The target was an RNase III domain-containing protein from the fungus Pseudogymnoascus, and the sequence used may represent a single domain of it.

Target sequence: MVLTKRDISIATGESLTGYTFNDAELLWEAEQASGSSAAFLYPEGNKRLSMIGDVVLKLVVLLDLRPRNMPKGSMNKIAESIVGNTVLERIGRQIHLDELVNNNRSQQGIVSPKTLTDTFEAILGAVYLDSGKNIEAVRLVMANLGLWPQEPEQLASL

Starting minibinder, 83 residues: HEWGDSPADRLERQLVFGELVSVVKAQMPNLSILELVEINALLRKAIKEAKNKDEAMAAGMKAIKDFREKLRATGSSAATPPQ

The predicted pose of the binder on its target:
């Protein structure tokens, strides 16, 4: 039996996220950098999914912060400290998310910070869509990846 | 409670999958890529065929146990529990 790169990437991505996809094609799309070997299907790679994921990640955090009576302007700063691009890159490298990226065919080196953060966001956008637009599924995966705690007592320490 | 297609049921299936994946990582931290593909397929099948949370957990845990015993029989170091 011969495993394709797609087969390996889907299995690895489901193991990493702890989420099993109903439509595995969404996860495969999320793993595509611009210019990847899948450019025929995904000309800009995962960028459209990453736009969805960017918004959904911030929404999850803001929904958890709203009841805490945060000072004016603090919610945005806290959201950036949890799911901003610097954090996504750091966590993404720590959990080896860069190894899932089907990178640009002309660049075989280290996955760039932008590509990594776009992929992180795209995976969560894919979870959002695959789950039937379920915010709690996104929160589950964020917790599994170490981005955001599930437990209220950890939130209370903010 | 029998699972259907509700959002709550779908989320519960994902919670079960996440828990089973955590068990795989704890018990078999050094799986090869092929072994990872194989166990993930078994877990997906266990959850797909289960009627509820308890049945899915039981079937998934059995799949993990059987897979680990299979690895030990082939001499794979991936079956060695962490110390």

The site on the target comprised a helical stretch from D7 to L16, the following loop from G18 to F21, the nearby L3, and a second patch between S131 and N144. The binder initially met it with two helices, using L11, Q14, F17, V21 and K25 from helix 1 and I33, L34, L36, V37, N40 and R44 from helix 2. Each mutant was made from the running best and compared with it. All structures and changes in binding were computed predictions, and none was checked by experiment.

## Mutant 1: F17W

The helix 1 replacement F17W sharply reduced predicted binding. The phenylalanine had rested against target E14, G18, Y19 and T20, whereas the mutant could not be placed reliably. The larger ring may have been hard to accommodate in this sequence background.

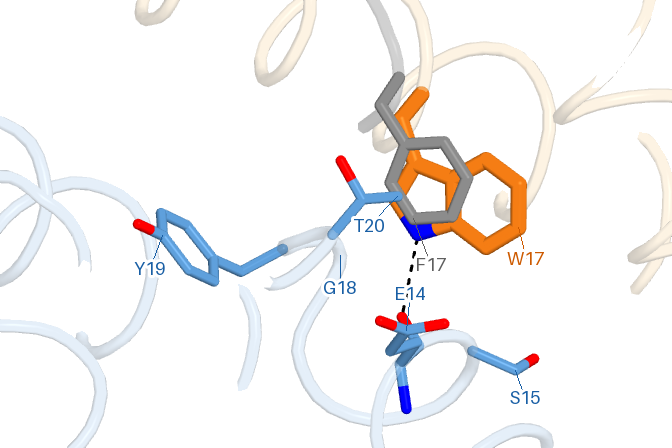
F17W near target E14, G18, Y19 and T20, with the old side chain in gray, the new in orange and target residues in blue. The close-ups each come from a single predicted structure, whose polar contacts are dashed; the text follows the consensus of the predictions, so the two can differ.

## Mutant 2: G18A

Computed binding went far down with G18A, also in helix 1. The binder's glycine had only grazed the target's G18, and no dependable complex emerged with alanine. That faint original contact did not explain the loss.

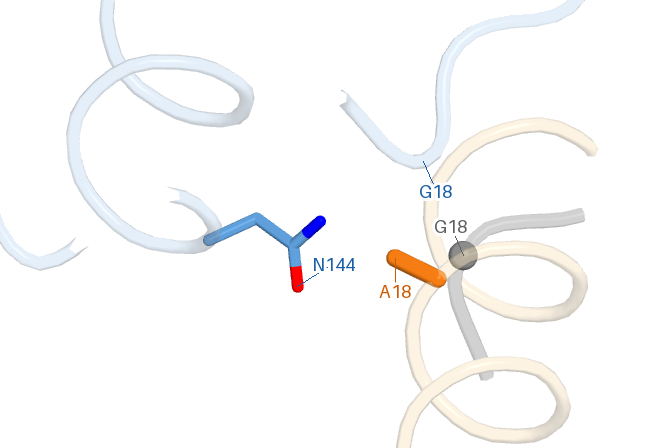
The binder's G18A replacement beside target G18 and N144.

## Mutant 3: K25L

K25L was predicted to weaken binding greatly. This helix 1 lysine had formed a hydrogen bond to the backbone of target S15, and the mutant's position on the target was uncertain. A leucine side chain cannot donate such a bond, which probably cost the binder a polar anchor.

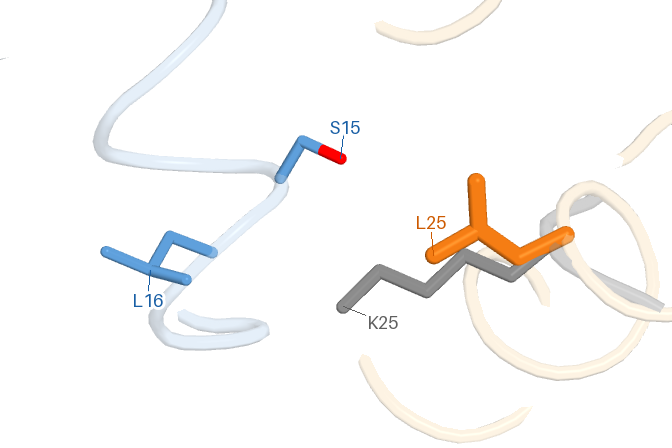
K25L laid onto the earlier pose, with target S15 and L16.

## Mutant 4: L15E and G18A

Together, L15E and G18A greatly improved predicted binding, and the mutant became the running best. Two marginal helix 1 contacts became closer ones, binder E15 against target L140 and binder A18 against target G18, although binder L36 lost its contact with target T12. Glutamate can lay its methylene groups on a leucine while leaving its charge exposed to water. Since G18A alone had been unfavorable, the gain required L15E, but whether alanine contributed alongside it remained unresolved.

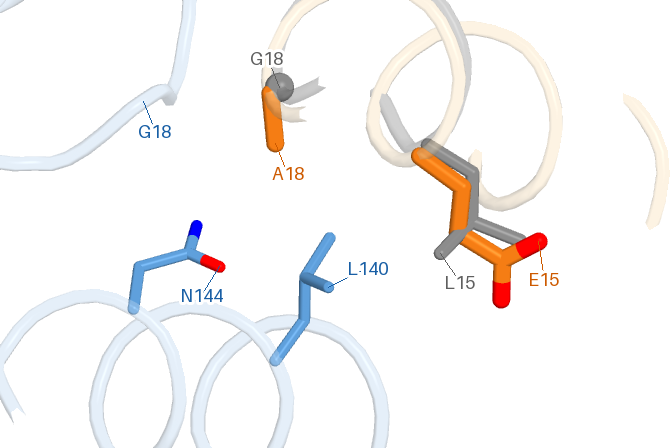
L15E and G18A with target G18, L140 and N144.

## Mutant 5: E15D

E15D was far inferior by the score. Aspartate kept the negative charge but, being one methylene shorter, scarcely reached target L140. The comparison suggested that side-chain length mattered here, perhaps together with glutamate's greater tendency to form helices.

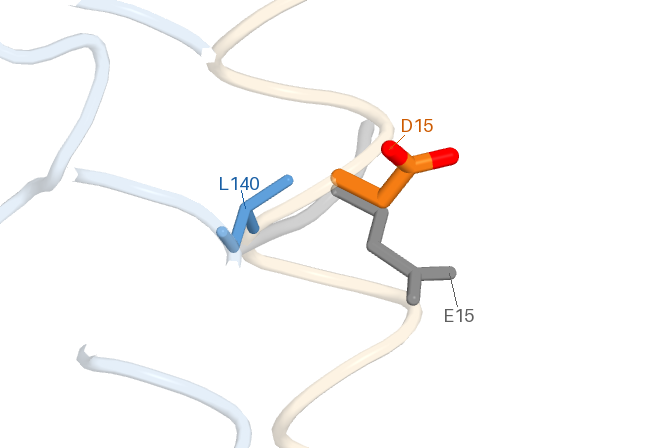
E15D beside target L140.

## Mutant 6: P7L

P7L, near the start of helix 1, was expected to hurt binding severely. Proline had made only glancing contact with target N134, and the leucine mutant had no convincing bound arrangement. The contacts offered little explanation, though proline may have helped define the beginning of the helix.

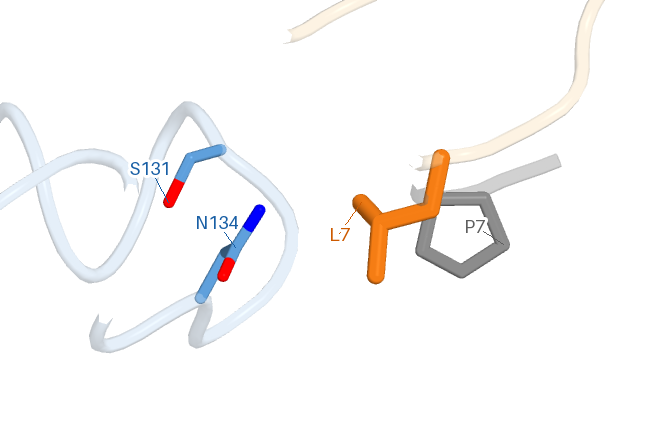
P7L near target S131 and N134.

## Mutant 7: F17V

Predicted binding was much reduced by F17V. Phenylalanine had spanned target E14 and the loop from G18 to T20, but with valine the complex could not be modelled with confidence. A short, branched side chain was probably unable to cover this broad surface.

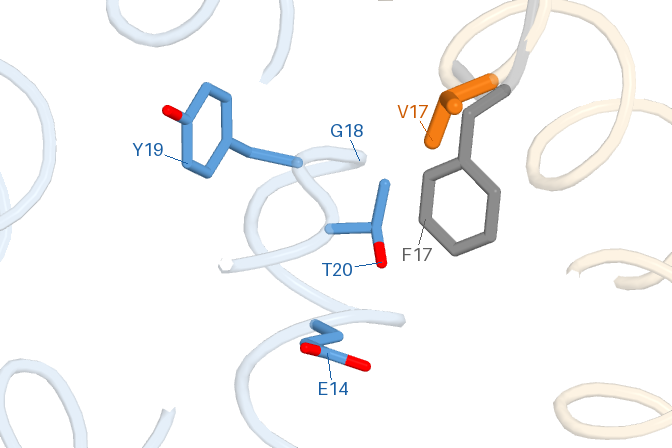
F17V laid onto the earlier pose, with target E14, G18, Y19 and T20.

## Mutant 8: S22K

Computed binding went up with S22K, which was carried forward. Neither residue at this helix 1 position touched the target consistently. Elsewhere, binder Q14 gained a hydrogen bond to target T20, while binder R44 exchanged its hydrogen bond to that threonine for packing. The benefit may therefore have been indirect, possibly through a more stable helix.

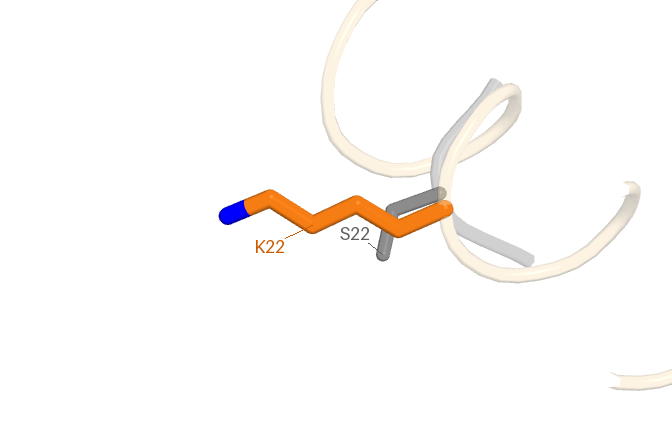
S22K, with no target residue close enough to be drawn.

## Mutant 9: R44D

The charge reversal R44D, in helix 2, was predicted to weaken binding substantially. Arginine had formed a salt bridge with target E14 and leaned on T20, and no reliable placement was found without it. Aspartate presumably turned an attraction to the glutamate into a repulsion.

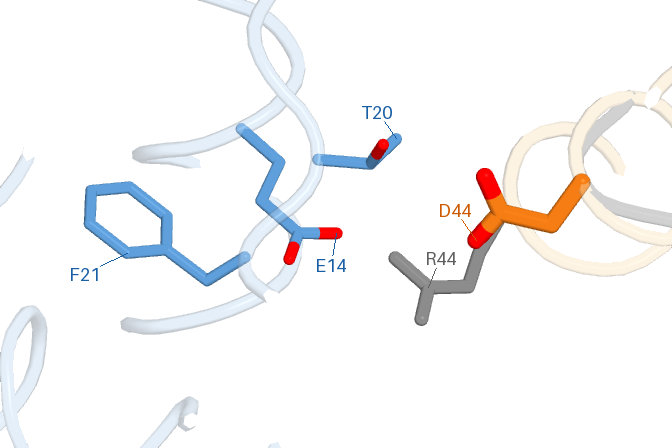
R44D laid onto the earlier pose, with target E14, T20 and F21.

## Mutant 10: F17N

With F17N, computed binding fell steeply. In the running best, the ring lay across target G18, Y19 and T20, whereas the asparagine mutant had no well-defined binding mode. A small polar residue had now fared as poorly as a small hydrophobic one, pointing to a need for a wide aromatic face.

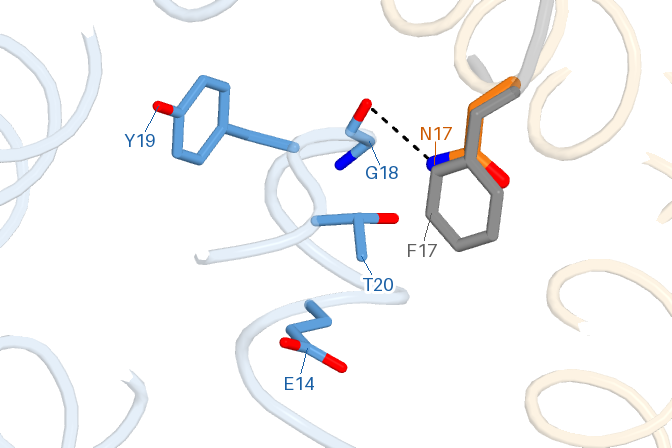
F17N with target E14, G18, Y19 and T20.

## Mutant 11: F17W

F17W, now on a binder carrying L15E, G18A and S22K, improved predicted binding and joined the running best. Tryptophan preserved the contacts with target G18, Y19 and T20, and added both packing against target E14 and a hydrogen bond to its backbone. The indole NH supplies a donor that phenylalanine lacks. Because the same replacement had been strongly unfavorable in the starting design, the intervening changes had probably seated the helix in a way that let the larger ring fit.

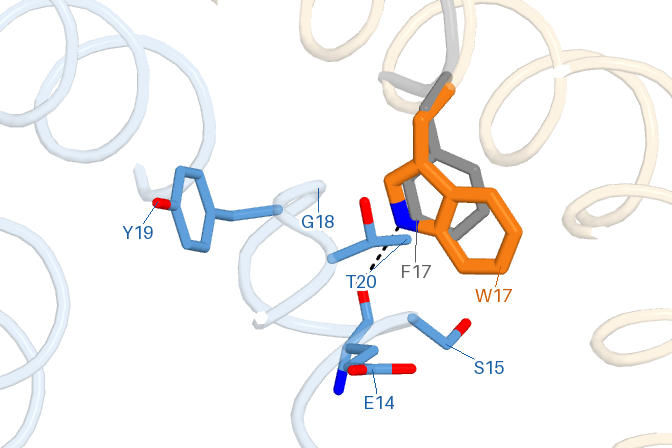
F17W with target E14, S15, G18, Y19 and T20.

## Mutant 12: Q14V

Q14V in helix 1 was markedly inferior by the score. Glutamine had lain against target Y19 and hydrogen-bonded to both the backbone and the side chain of T20. The mutant yielded no trustworthy complex, plausibly because valine had neither the reach nor the polar group for those bonds.

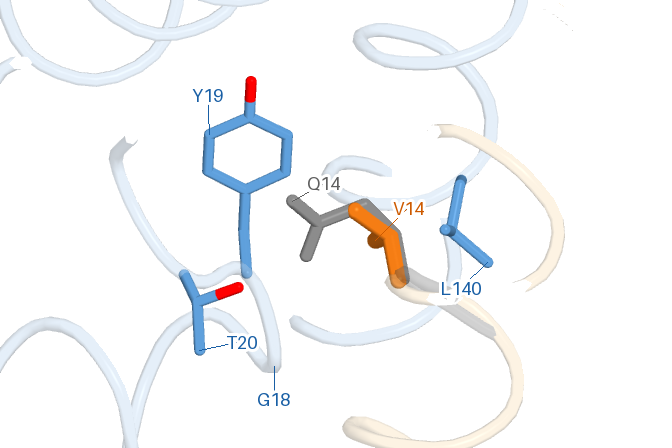
Q14V laid onto the earlier pose, with target G18, Y19, T20 and L140.

## Mutant 13: R10V

Another helix 1 replacement, R10V, greatly reduced predicted binding. A faint contact with target S131 disappeared, and binder Q14 left target T20 to pack against A137 and L140 and bond to the A137 backbone. Valine, whose branching suits helices poorly, may have disturbed the helix enough to redirect that glutamine.

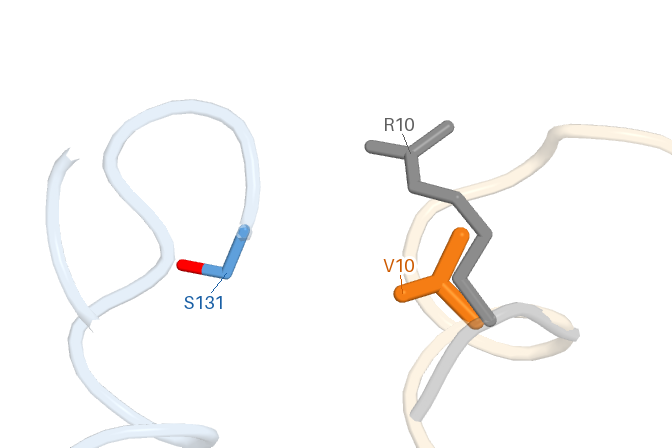
R10V near target S131.

## Mutant 14: A18L and V21S

The helix 1 pair A18L and V21S was expected to hurt binding considerably. Leucine met target N144 where alanine had met target G18, and serine kept little of valine's contact with target S15. Binder Q14 again shifted from target T20 toward A137 and L140. Excess bulk at position 18, lost packing at 21, or both could have been responsible.

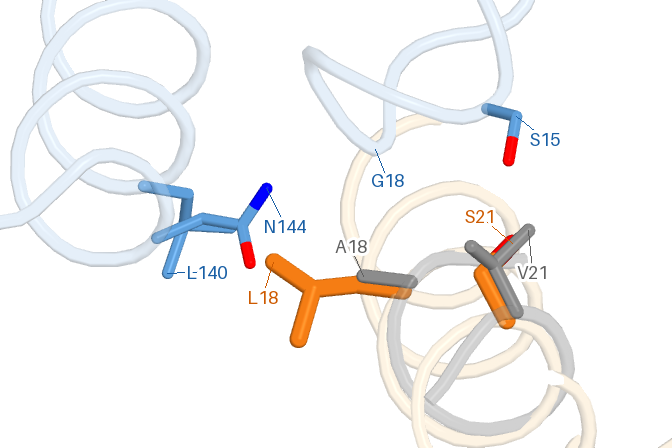
A18L and V21S with target S15, G18, L140 and N144.

## Mutant 15: I33P

I33P was predicted to strengthen binding and was retained. Proline sat against target I8 as isoleucine had, while binder L11 gained contact with target L140. Although disruptive within a helix, proline often suits the first turn, and it may have steadied the start of helix 2 while still offering a nonpolar surface.

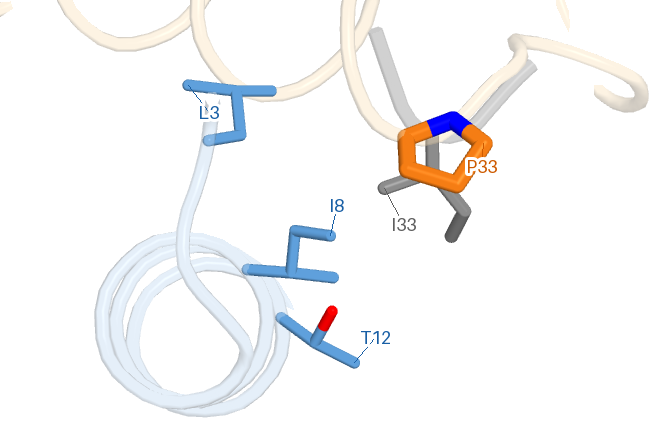
I33P with target L3, I8 and T12.

## Mutant 16: R10S

R10S left predicted binding essentially unchanged, and the running best kept its arginine. Like valine, serine gave up the light touch on target S131. That contact therefore seemed dispensable, and the penalty for R10V more likely arose from valine itself and the accompanying shift of binder Q14.

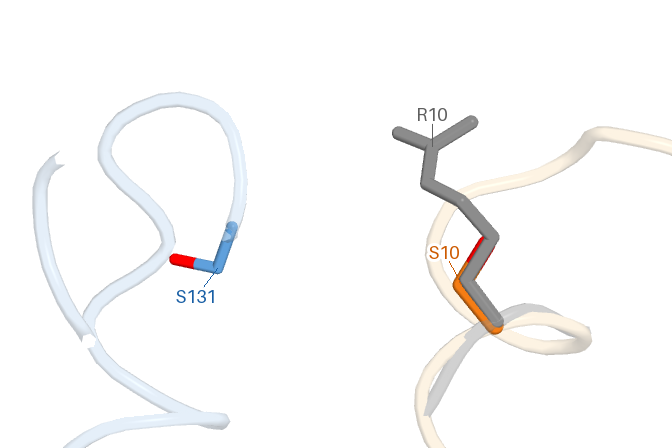
R10S near target S131.

## The final design

The best design overall was mutant 15, which carried L15E, F17W, G18A, S22K and I33P. Its predicted binding was far better than that of the starting design, and its interface was modelled with confidence.

Final sequence: HEWGDSPADRLERQEVWAELVKVVKAQMPNLSPLELVEINALLRKAIKEAKNKDEAMAAGMKAIKDFREKLRATGSSAATPPQ

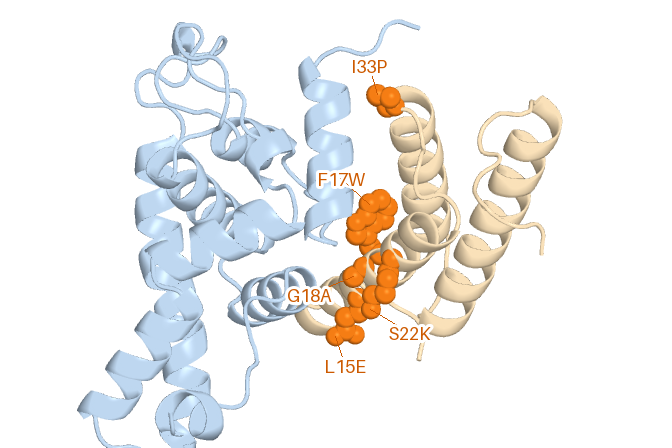
The final complex, with the target in pale blue, the binder in pale orange and side chains that differ from the start as orange spheres.

The predictions favored a binder that covered the target's G18–T20 loop closely and held it with polar contacts. On helix 1, this meant glutamine at 14 to bond with target T20 and an aromatic ring at 17, with tryptophan preferred only in the later background. Glutamate at 15 reached target L140 and was accompanied by a small alanine at 18, while binder L11 and V21 supplied packing and K25 bonded to the backbone of target S15. Lysine at 22 was favored without direct contact. On helix 2, the nonpolar P33, L34, L36 and V37 covered target L3, I8, A11 and T12, binder N40 bonded to target A11 and S15, and the positive R44 paired with target E14. Binder positions 11, 34, 36, 37 and 40 were never varied, so their roles rested on modelled contacts alone.

The predictions disfavored small residues at binder position 17, a shorter acid at 15, nonpolar replacements of the hydrogen-bonding residues at 14 and 25, and a negative charge at 44. They also argued against leucine at 7, valine at 10, alanine at 18 without glutamate at 15, and leucine at 18 combined with serine at 21.